Questions and answers on a nanobody against a zinc finger protein

The target is the zinc finger Ogr/Delta-type domain-containing protein from Enterobacteriaceae.

Target sequence, numbered from its first residue: MSRQIHIFCPECGERSTISKVTYSGVTGATLTCRCNNLDCGHIAVWECEFAHTVKSPMQIFDVTERQITPGRNKVSQFVLSCTNCGRRATITRTARVHDESYVLYVRCSHSDCQHRFVSRLNFKNAVVPGAGVSGRLIQDIIKYLPASERQNVIDALREAGR

Starting nanobody, also numbered straight along the chain: QVQLQESGGGLVQAGGSLRLSCAASGRTISDLDTGWFRQAPGKEREFVATVLWEIDELVYADFVKGRFTLSRDNAKNMVYLQMNSLKPEDTAVYYCGAEDIDVPYVDLSDLSYWGQGTQVTVSS

A model of the two together, with the target as the first chain:
Amino acid sequence: MSRQIHIFCPECGERSTISKVTYSGVTGATLTCRCNNLDCGHIAVWECEFAHTVKSPMQIFDVTERQITPGRNKVSQFVLSCTNCGRRATITRTARVHDESYVLYVRCSHSDCQHRFVSRLNFKNAVVPGAGVSGRLIQDIIKYLPASERQNVIDALREAGR
Amino acid sequence: QVQLQESGGGLVQAGGSLRLSCAASGRTISDLDTGWFRQAPGKEREFVATVLWEIDELVYADFVKGRFTLSRDNAKNMVYLQMNSLKPEDTAVYYCGAEDIDVPYVDLSDLSYWGQGTQVTVSS
């Protein structure tokens, strides 16, 4: 079973969940991550890109596309490809450098390749900014207000914000 | 099991240099990711620099701006932080931290092993 990497929310520090992965050839992927802290609500875009080789592969392959192994059944699961052979690679270690940057140690276990390399996972932008405590409080107020009173609250907030 | 001992701190004038040393015992530094952190009075401890030895990756905090340089001496089991062009805002207790390279996850802001710290004071 592939291990998902542990990506922490850059706003509140709680764990996040990968909700979408979009691959860019054999070298890159874009990950959308939702903060597991409901009081935060941050939704972030992260980019994963090949950085450099640590141990050269046993044999050079000329691949430009993923050689994805059939049988994975979750579209949001992040599956890293070997940049040499295109087959599934394994993240053997993750180093969180700071809140917005991770270094991924990656190994291809295929006997004719055995490439060891580094990919970087960097925060790019928020889709939904982290709101913290105040954002959750506002959502709760809207949820629990009678619908007939919501415009009155909206009007009062606009008046205070002037 | 891993013990870290900092040395090399002291008082220096602004613009001066110091070299901090971190001696490791109980393990070889080739089996450890090591880093430097600092804590000024009334502030939280902050990351300064680290080296991820297995991948030859040096990481510095933005405020370093090329002023500090990491190095190591495997034979002496030592890690060094060369600090140049020191400023009064660099005044802090500097800590050496370390983490096993064989653990599958490491947070460089929250390492498992810490030294006692060495005081660096930069006078204006």

Nobody has measured binding here: the structures and the effects of every edit are computed by a structure prediction model.

What happens if the starting design, which serves as the first template, takes I55Q in CDR2 together with D100E and V106L in CDR3? I55 sits against the target's V54, Y105 and V118. D100 makes a backbone hydrogen bond to R93, and V106 pairs backbone to backbone with T94 and R96 while touching A95.

Predicted binding is weaker, and the template stays. The model no longer settles on a clear placement for any of the three residues. A likely factor is the polar Q55, a poor match for the target's valines, though the step cannot separate the edits.

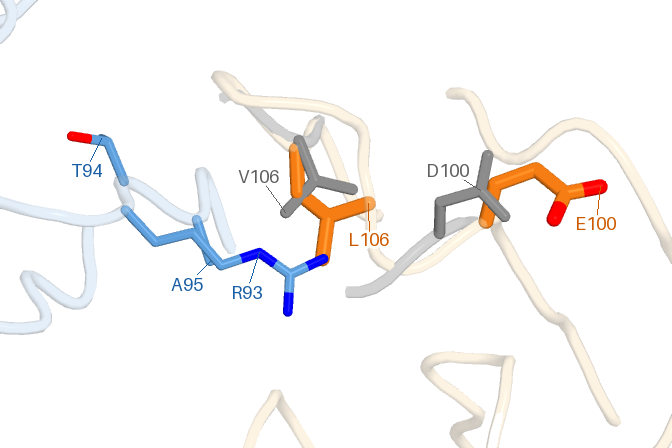
V106L and D100E near the target's R93, T94 and A95, with the old side chains gray, the new ones orange and the target's residues blue. The close-ups each come from a single predicted structure, whose polar contacts are dashed; the description keeps to bonds found in a majority of the models.

Can the same template accept D33K in CDR1 with Y105G and D107S in CDR3? D33 forms a salt bridge with the target's R93, and D107 forms one with R96. The binder's Y105 lies over F8, T94 and R96.

The combination is disfavored by the calculation, and no reliable contacts remain at these positions. It removes two negative charges and an aromatic ring, and K33 would probably repel R93.

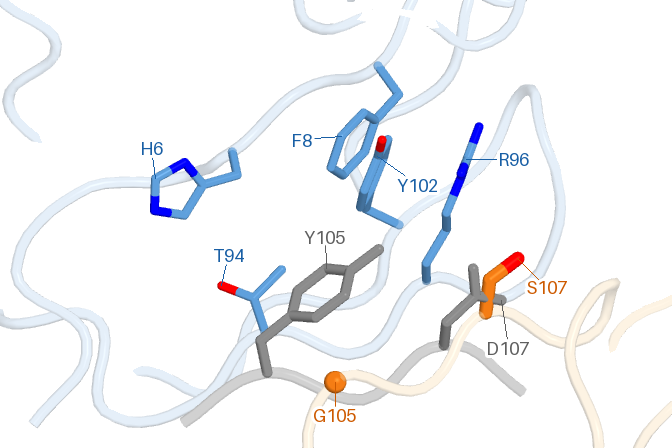
Y105G and D107S near the target's H6, F8, T94, R96 and Y102.

What if D33 becomes E, keeping its negative charge, while Y105→K and V106→E change CDR3? The old residues are the R93 salt bridge, the aromatic contact with F8, T94 and R96, and the strand-like pairing with T94 and R96.

This step is predicted to be harmful, so the template is unchanged. The model finds no dependable pose for the new side chains. K105 probably suits the site badly, since it swaps a ring for a positive charge near R96. The effect of E33 alone stays unknown.

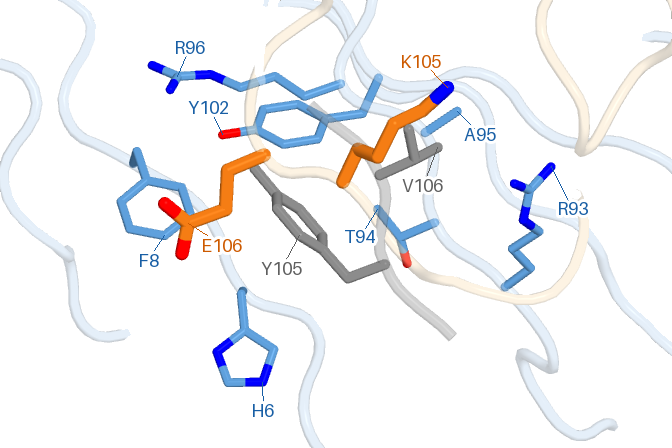
V106E and Y105K, laid onto the earlier design's pose, near the target's H6, F8, R93, T94, A95, R96 and Y102.

Could E57V in CDR2 be combined with D107E and L108R in CDR3? E57 makes a salt bridge with the target's R120, D107 makes one with R96, and L108 touches R96 and V97 while its backbone pairs with R96.

Predicted binding is weaker again, with the contacts at all three positions left uncertain. V57 cannot form a salt bridge with R120, which may be part of the cost. D107E keeps its charge, so its own share is unclear.

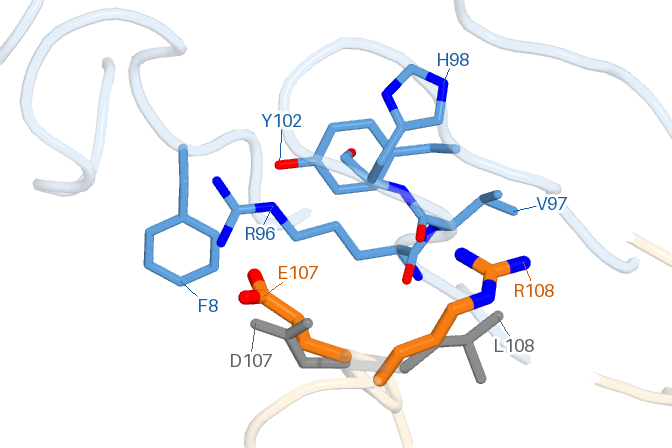
L108R and D107E, laid onto the earlier design's pose, near the target's F8, R96, V97, H98 and Y102.

How does the template respond to four edits, L52P and I55T in CDR2 with D107R and L108G in CDR3? L52 touches the target's V103, I55 fills in against V54, Y105 and V118, D107 holds R96, and L108 covers R96 and V97.

The set is predicted to be damaging, and the starting design remains the template. None of the four new residues has a trustworthy contact. One plausible reason is charge: R107 would face R96 with a like charge where there was an opposite one.

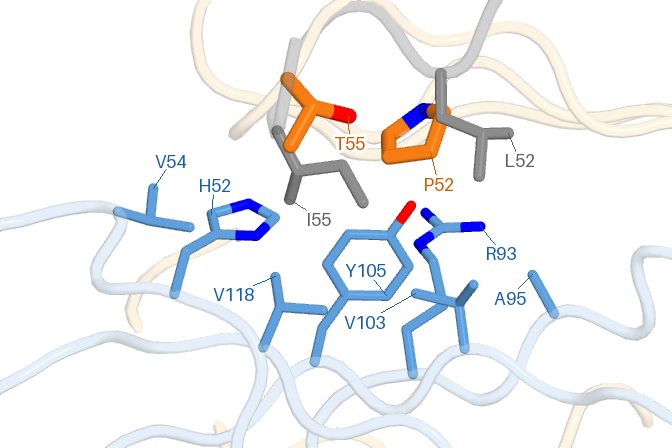
I55T and L52P near the target's H52, V54, R93, A95, V103, Y105 and V118.

What do E54Q in CDR2 and L108I and S109W in CDR3 do together? E54 only grazes the target's V54 and Y105, L108 touches R96 and V97, and S109 has no steady contact.

Predicted binding is much stronger, and all three edits enter the template. W109 now lies against R96, V97 and H98, Q54 rests on the target's Y105, and I108 keeps the contacts of L108. The binder's Y105 also reaches H6, while L52 loses V103. The broad aromatic surface of W109 probably helps, but no edit here is tested alone.

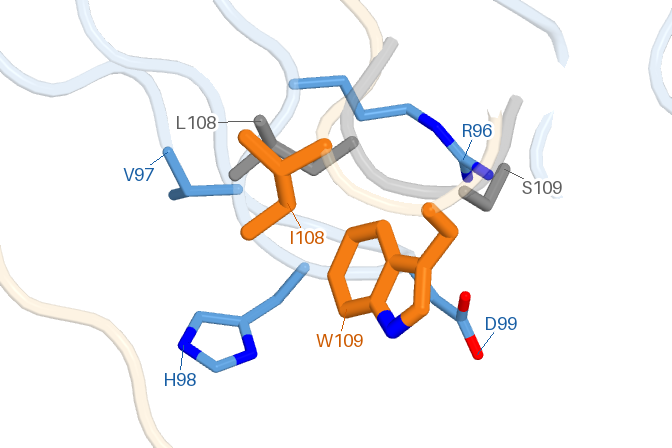
L108I and S109W near the target's R96, V97, H98 and D99.

Does the new template tolerate V103A, I108L and W109N, all in CDR3? The binder's V103 makes a backbone hydrogen bond to R93, I108 touches R96 and V97, and W109 covers R96, V97 and H98.

The step is disfavored by the calculation and is not kept. A103 and L108 hold on to the listed contacts. N109 gains a side-chain hydrogen bond to the backbone of V97 but gives up the tryptophan's broad contact, which is the likeliest loss.

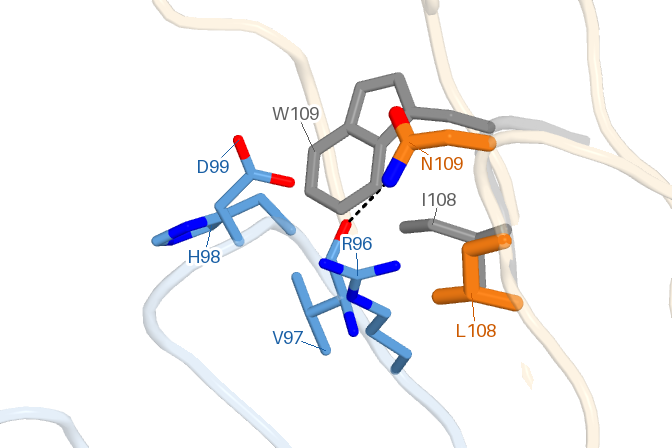
W109N and I108L near the target's R96, V97, H98 and D99.

What about swapping aliphatic residues, with L52M, I55L and V59M in CDR2, plus V106G in CDR3? L52 lies loosely near A95, V97 and Y105 of the target. I55 touches V54, Y105 and V118 and has a backbone hydrogen bond to H52. V59 meets V97, and V106 touches R93 and A95 while pairing with T94 and R96.

Predicted binding is far weaker, and the template stands. The model gives no firm position to any of the four. G106 has no side chain to cover A95, a probable part of the loss, but the edits cannot be ranked.

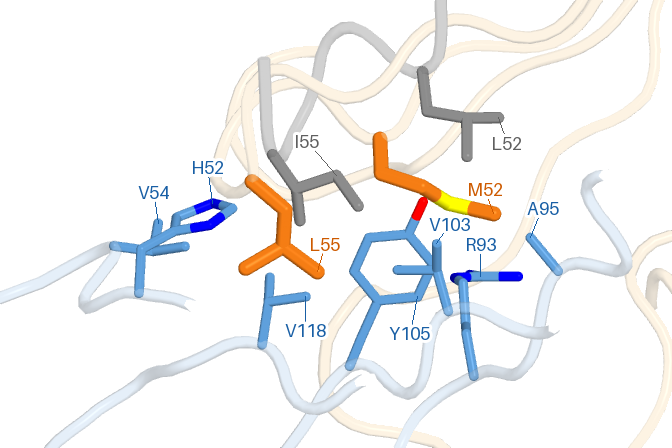
I55L and L52M near the target's H52, V54, R93, A95, V103, Y105 and V118.

Can V59A in CDR2 go with I101G and P104L in CDR3? V59 touches the target's V97, I101 sits lightly near R93, and P104 pairs through its backbone with T94.

This step is predicted to be strongly harmful, and its interface is left unresolved. A59 offers less surface to V97, which may contribute. The contacts do not show how much each edit costs.

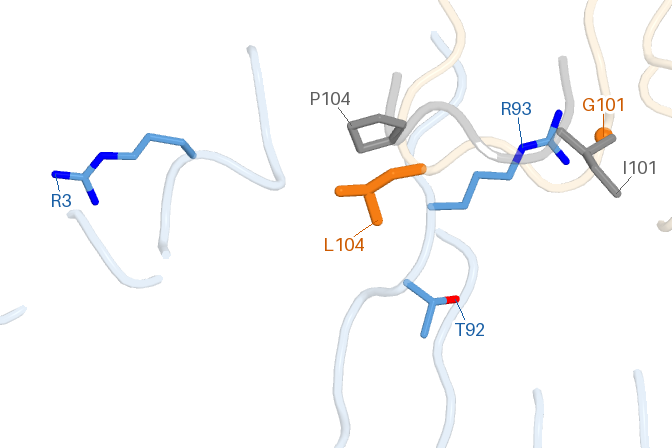
P104L and I101G near the target's R3, T92 and R93.

What follows from L58T in CDR2 with I108L and W109S in CDR3? L58 has no steady contact with the target, I108 touches R96 and V97, and W109 spans R96, V97 and H98.

Predicted binding is weaker, so the edits are dropped. S109 touches nothing steadily, L108 keeps V97 but not its side-chain contact with R96, and the binder's Y105 lets go of H6. Losing the large ring at 109 is the simplest explanation.

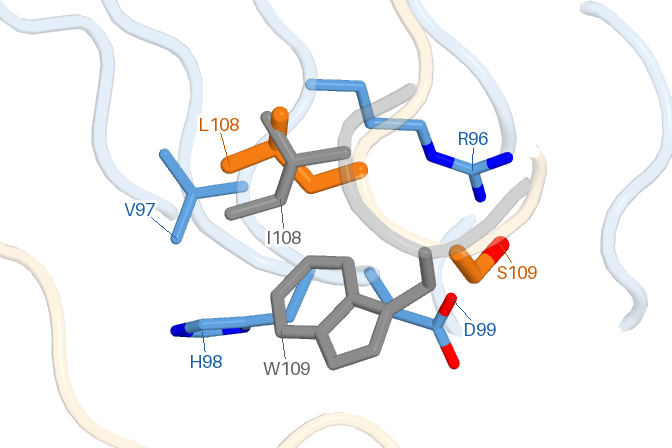
I108L and W109S near the target's R96, V97, H98 and D99.

Is CDR2 open to L52D, E57D and V59T at once? L52 is loosely near the target's A95, V97 and Y105, E57 forms the salt bridge with R120, and V59 touches V97.

The trio is predicted to be severely damaging, and the template does not change. No contact can be read with confidence. E57D keeps the charge on a shorter side chain, which may reach R120 less well, but L52D and V59T could matter as much.

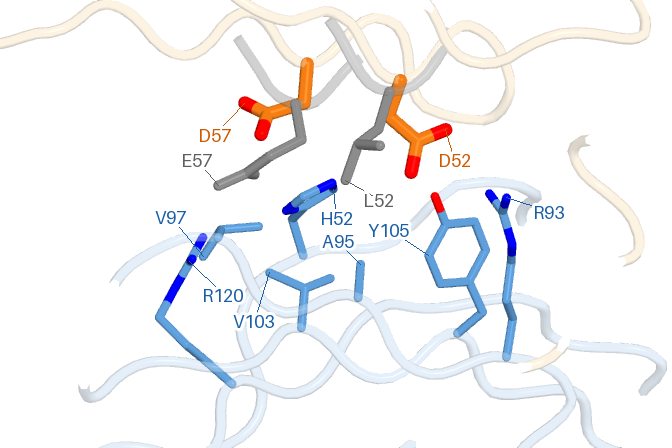
E57D and L52D, laid onto the earlier design's pose, near the target's H52, R93, A95, V97, V103, Y105 and R120.

Would I55L in CDR2 work beside D100Y, I101Y and I108E in CDR3? I55 touches the target's V54, Y105 and V118, D100 bonds to R93 through its backbone, I101 lies lightly by R93, and I108 covers R96 and V97.

Predicted binding falls sharply, and the model loses a clear pose. E108 puts a charge beside the greasy V97, a likely mismatch, though the two bulky tyrosines may share the blame.

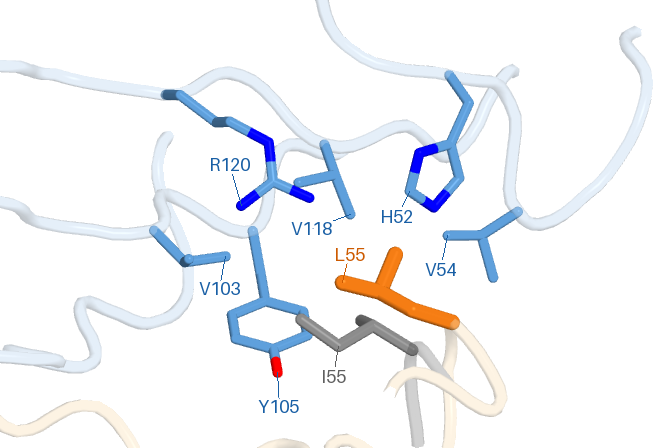
I55L near the target's H52, V54, V103, Y105, V118 and R120.

What if Q54→M in CDR2 is joined by V103→T and I108→L in CDR3? Q54 rests on the target's Y105, V103 hydrogen-bonds to R93 through its backbone, and I108 touches R96 and V97.

The step is predicted to be unfavorable and is set aside. M54 still meets Y105 and T103 keeps its backbone bond. L108 keeps V97 but loses its side-chain contact with R96, and D107 sits less closely on R96. These small shifts do not clearly explain the result.

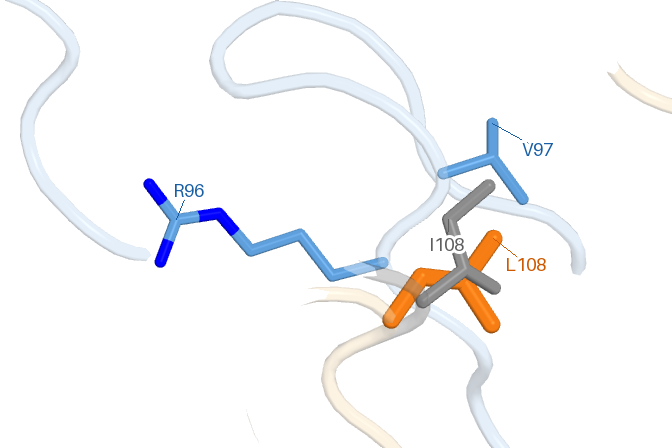
I108L near the target's R96 and V97.

How does CDR3 take D100S, D102R, V103R and Y105F together? D100 and V103 both make backbone hydrogen bonds to the target's R93, D102 has no steady contact, and the binder's Y105 touches H6, F8, T94 and R96.

Predicted binding is stronger, and all four edits join the template. S100 and R103 keep their backbone bonds, and R102 still touches nothing steadily. F105 trades H6 for Y102 while holding F8, T94 and R96, and D107 loses its close packing with R96. The retained aromatic ring fits the site, but the contacts do not explain the gain from the whole set.

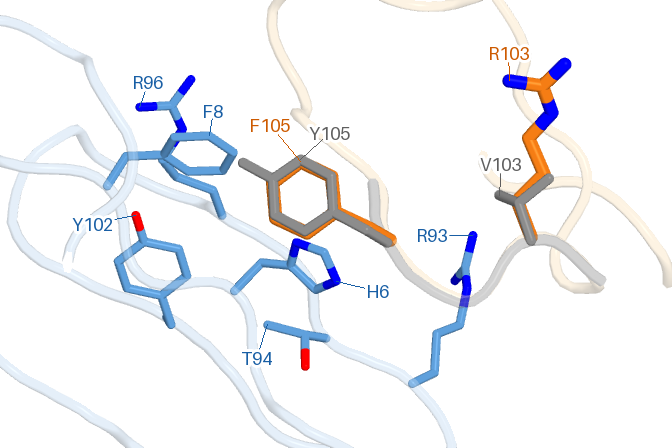
Y105F and V103R near the target's H6, F8, R93, T94, R96 and Y102.

Can I29L and S30D in CDR1 accompany W109N in CDR3? I29 and S30 have no steady contact with the target, while W109 covers R96, V97 and H98.

The calculation disfavors this set, and the template keeps W109. L29 and D30 remain without contacts, and N109 only skims V97 and H98. D107 does regain its packing with R96, yet that does not offset the rest. The lost aromatic surface is again the likely cause.

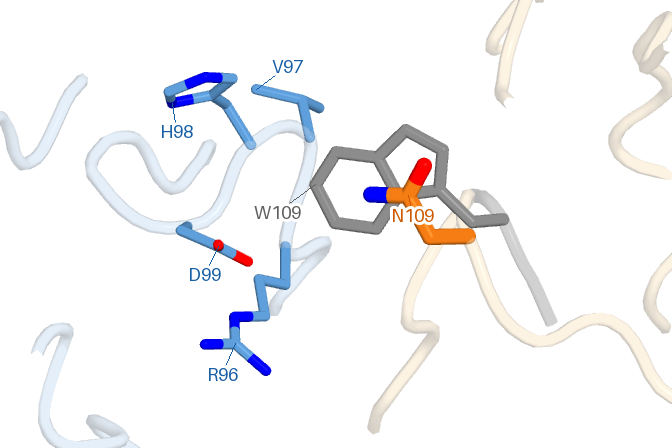
W109N near the target's R96, V97, H98 and D99.

What can T28S and L32Y in CDR1 and D56G in CDR2 do, when none of the three old residues steadily touches the target?

The set is predicted to be advantageous, and all three edits are carried forward. The new residues make no steady contact either. The one listed change is that D107 again packs against R96, and the contacts do not show how the edits bring that about.

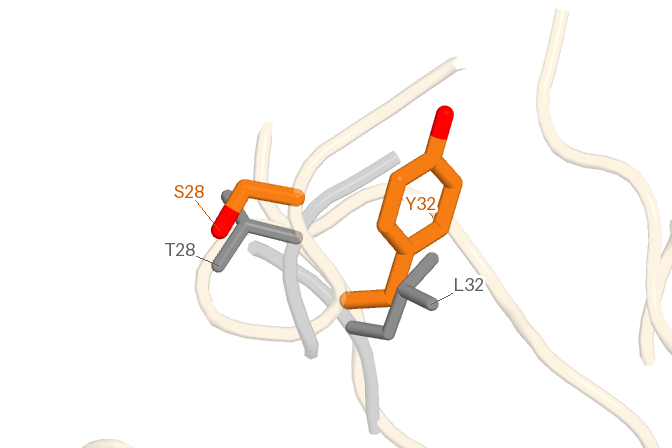
T28S and L32Y, with no target residue close enough to be drawn.

Which design is the overall best? It is this last template, whose predicted binding is far stronger than the starting design's: QVQLQESGGGLVQAGGSLRLSCAASGRSISDYDTGWFRQAPGKEREFVATVLWQIGELVYADFVKGRFTLSRDNAKNMVYLQMNSLKPEDTAVYYCGAESIRRPFVDIWDLSYWGQGTQVTVSS

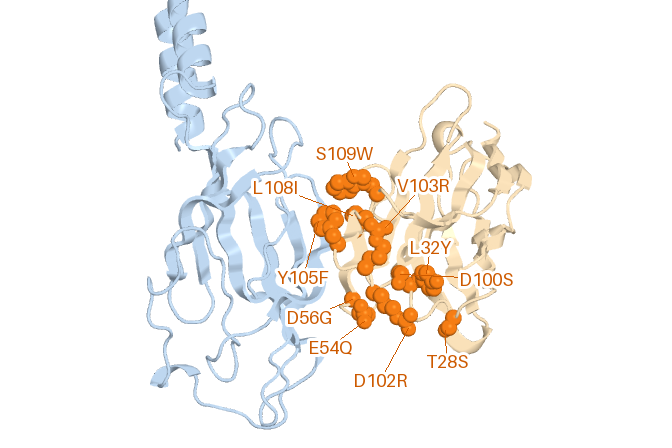
The whole final complex, with the target pale blue, the binder pale orange and the side chains that differ from the start as orange spheres.

What, then, does this target want from a binder? The predictions favor acidic side chains facing its arginines: D33 for R93, E57 for R120 and D107 for R96. Every replacement tried there scores worse, including those that keep the charge, though always in company. In CDR2, they favor aliphatic I55 against V54, V103, Y105 and V118, and V59 against V97.

In CDR3, position 105 wants an aromatic ring: F is in the best design, while G and K appear only in weaker ones. V106 and P104 pair through the backbone with the target's strand, and their replacements all come in losing sets. Position 108 suits an aliphatic residue, with I present in the best design, but I and L are never compared alone. W109 is the most consistent lesson, since N and S there go with weaker predictions each time.

Positions 100 and 103 meet R93 through their backbones, so their side chains may have more freedom. S100 and R103 are in the best design, although E and Y at 100 and A and T at 103 sit in weaker sets. What to avoid, on these predictions, is a positive charge at 33 or 107, a charged residue at 108, a polar one at 55, and a small one at 109.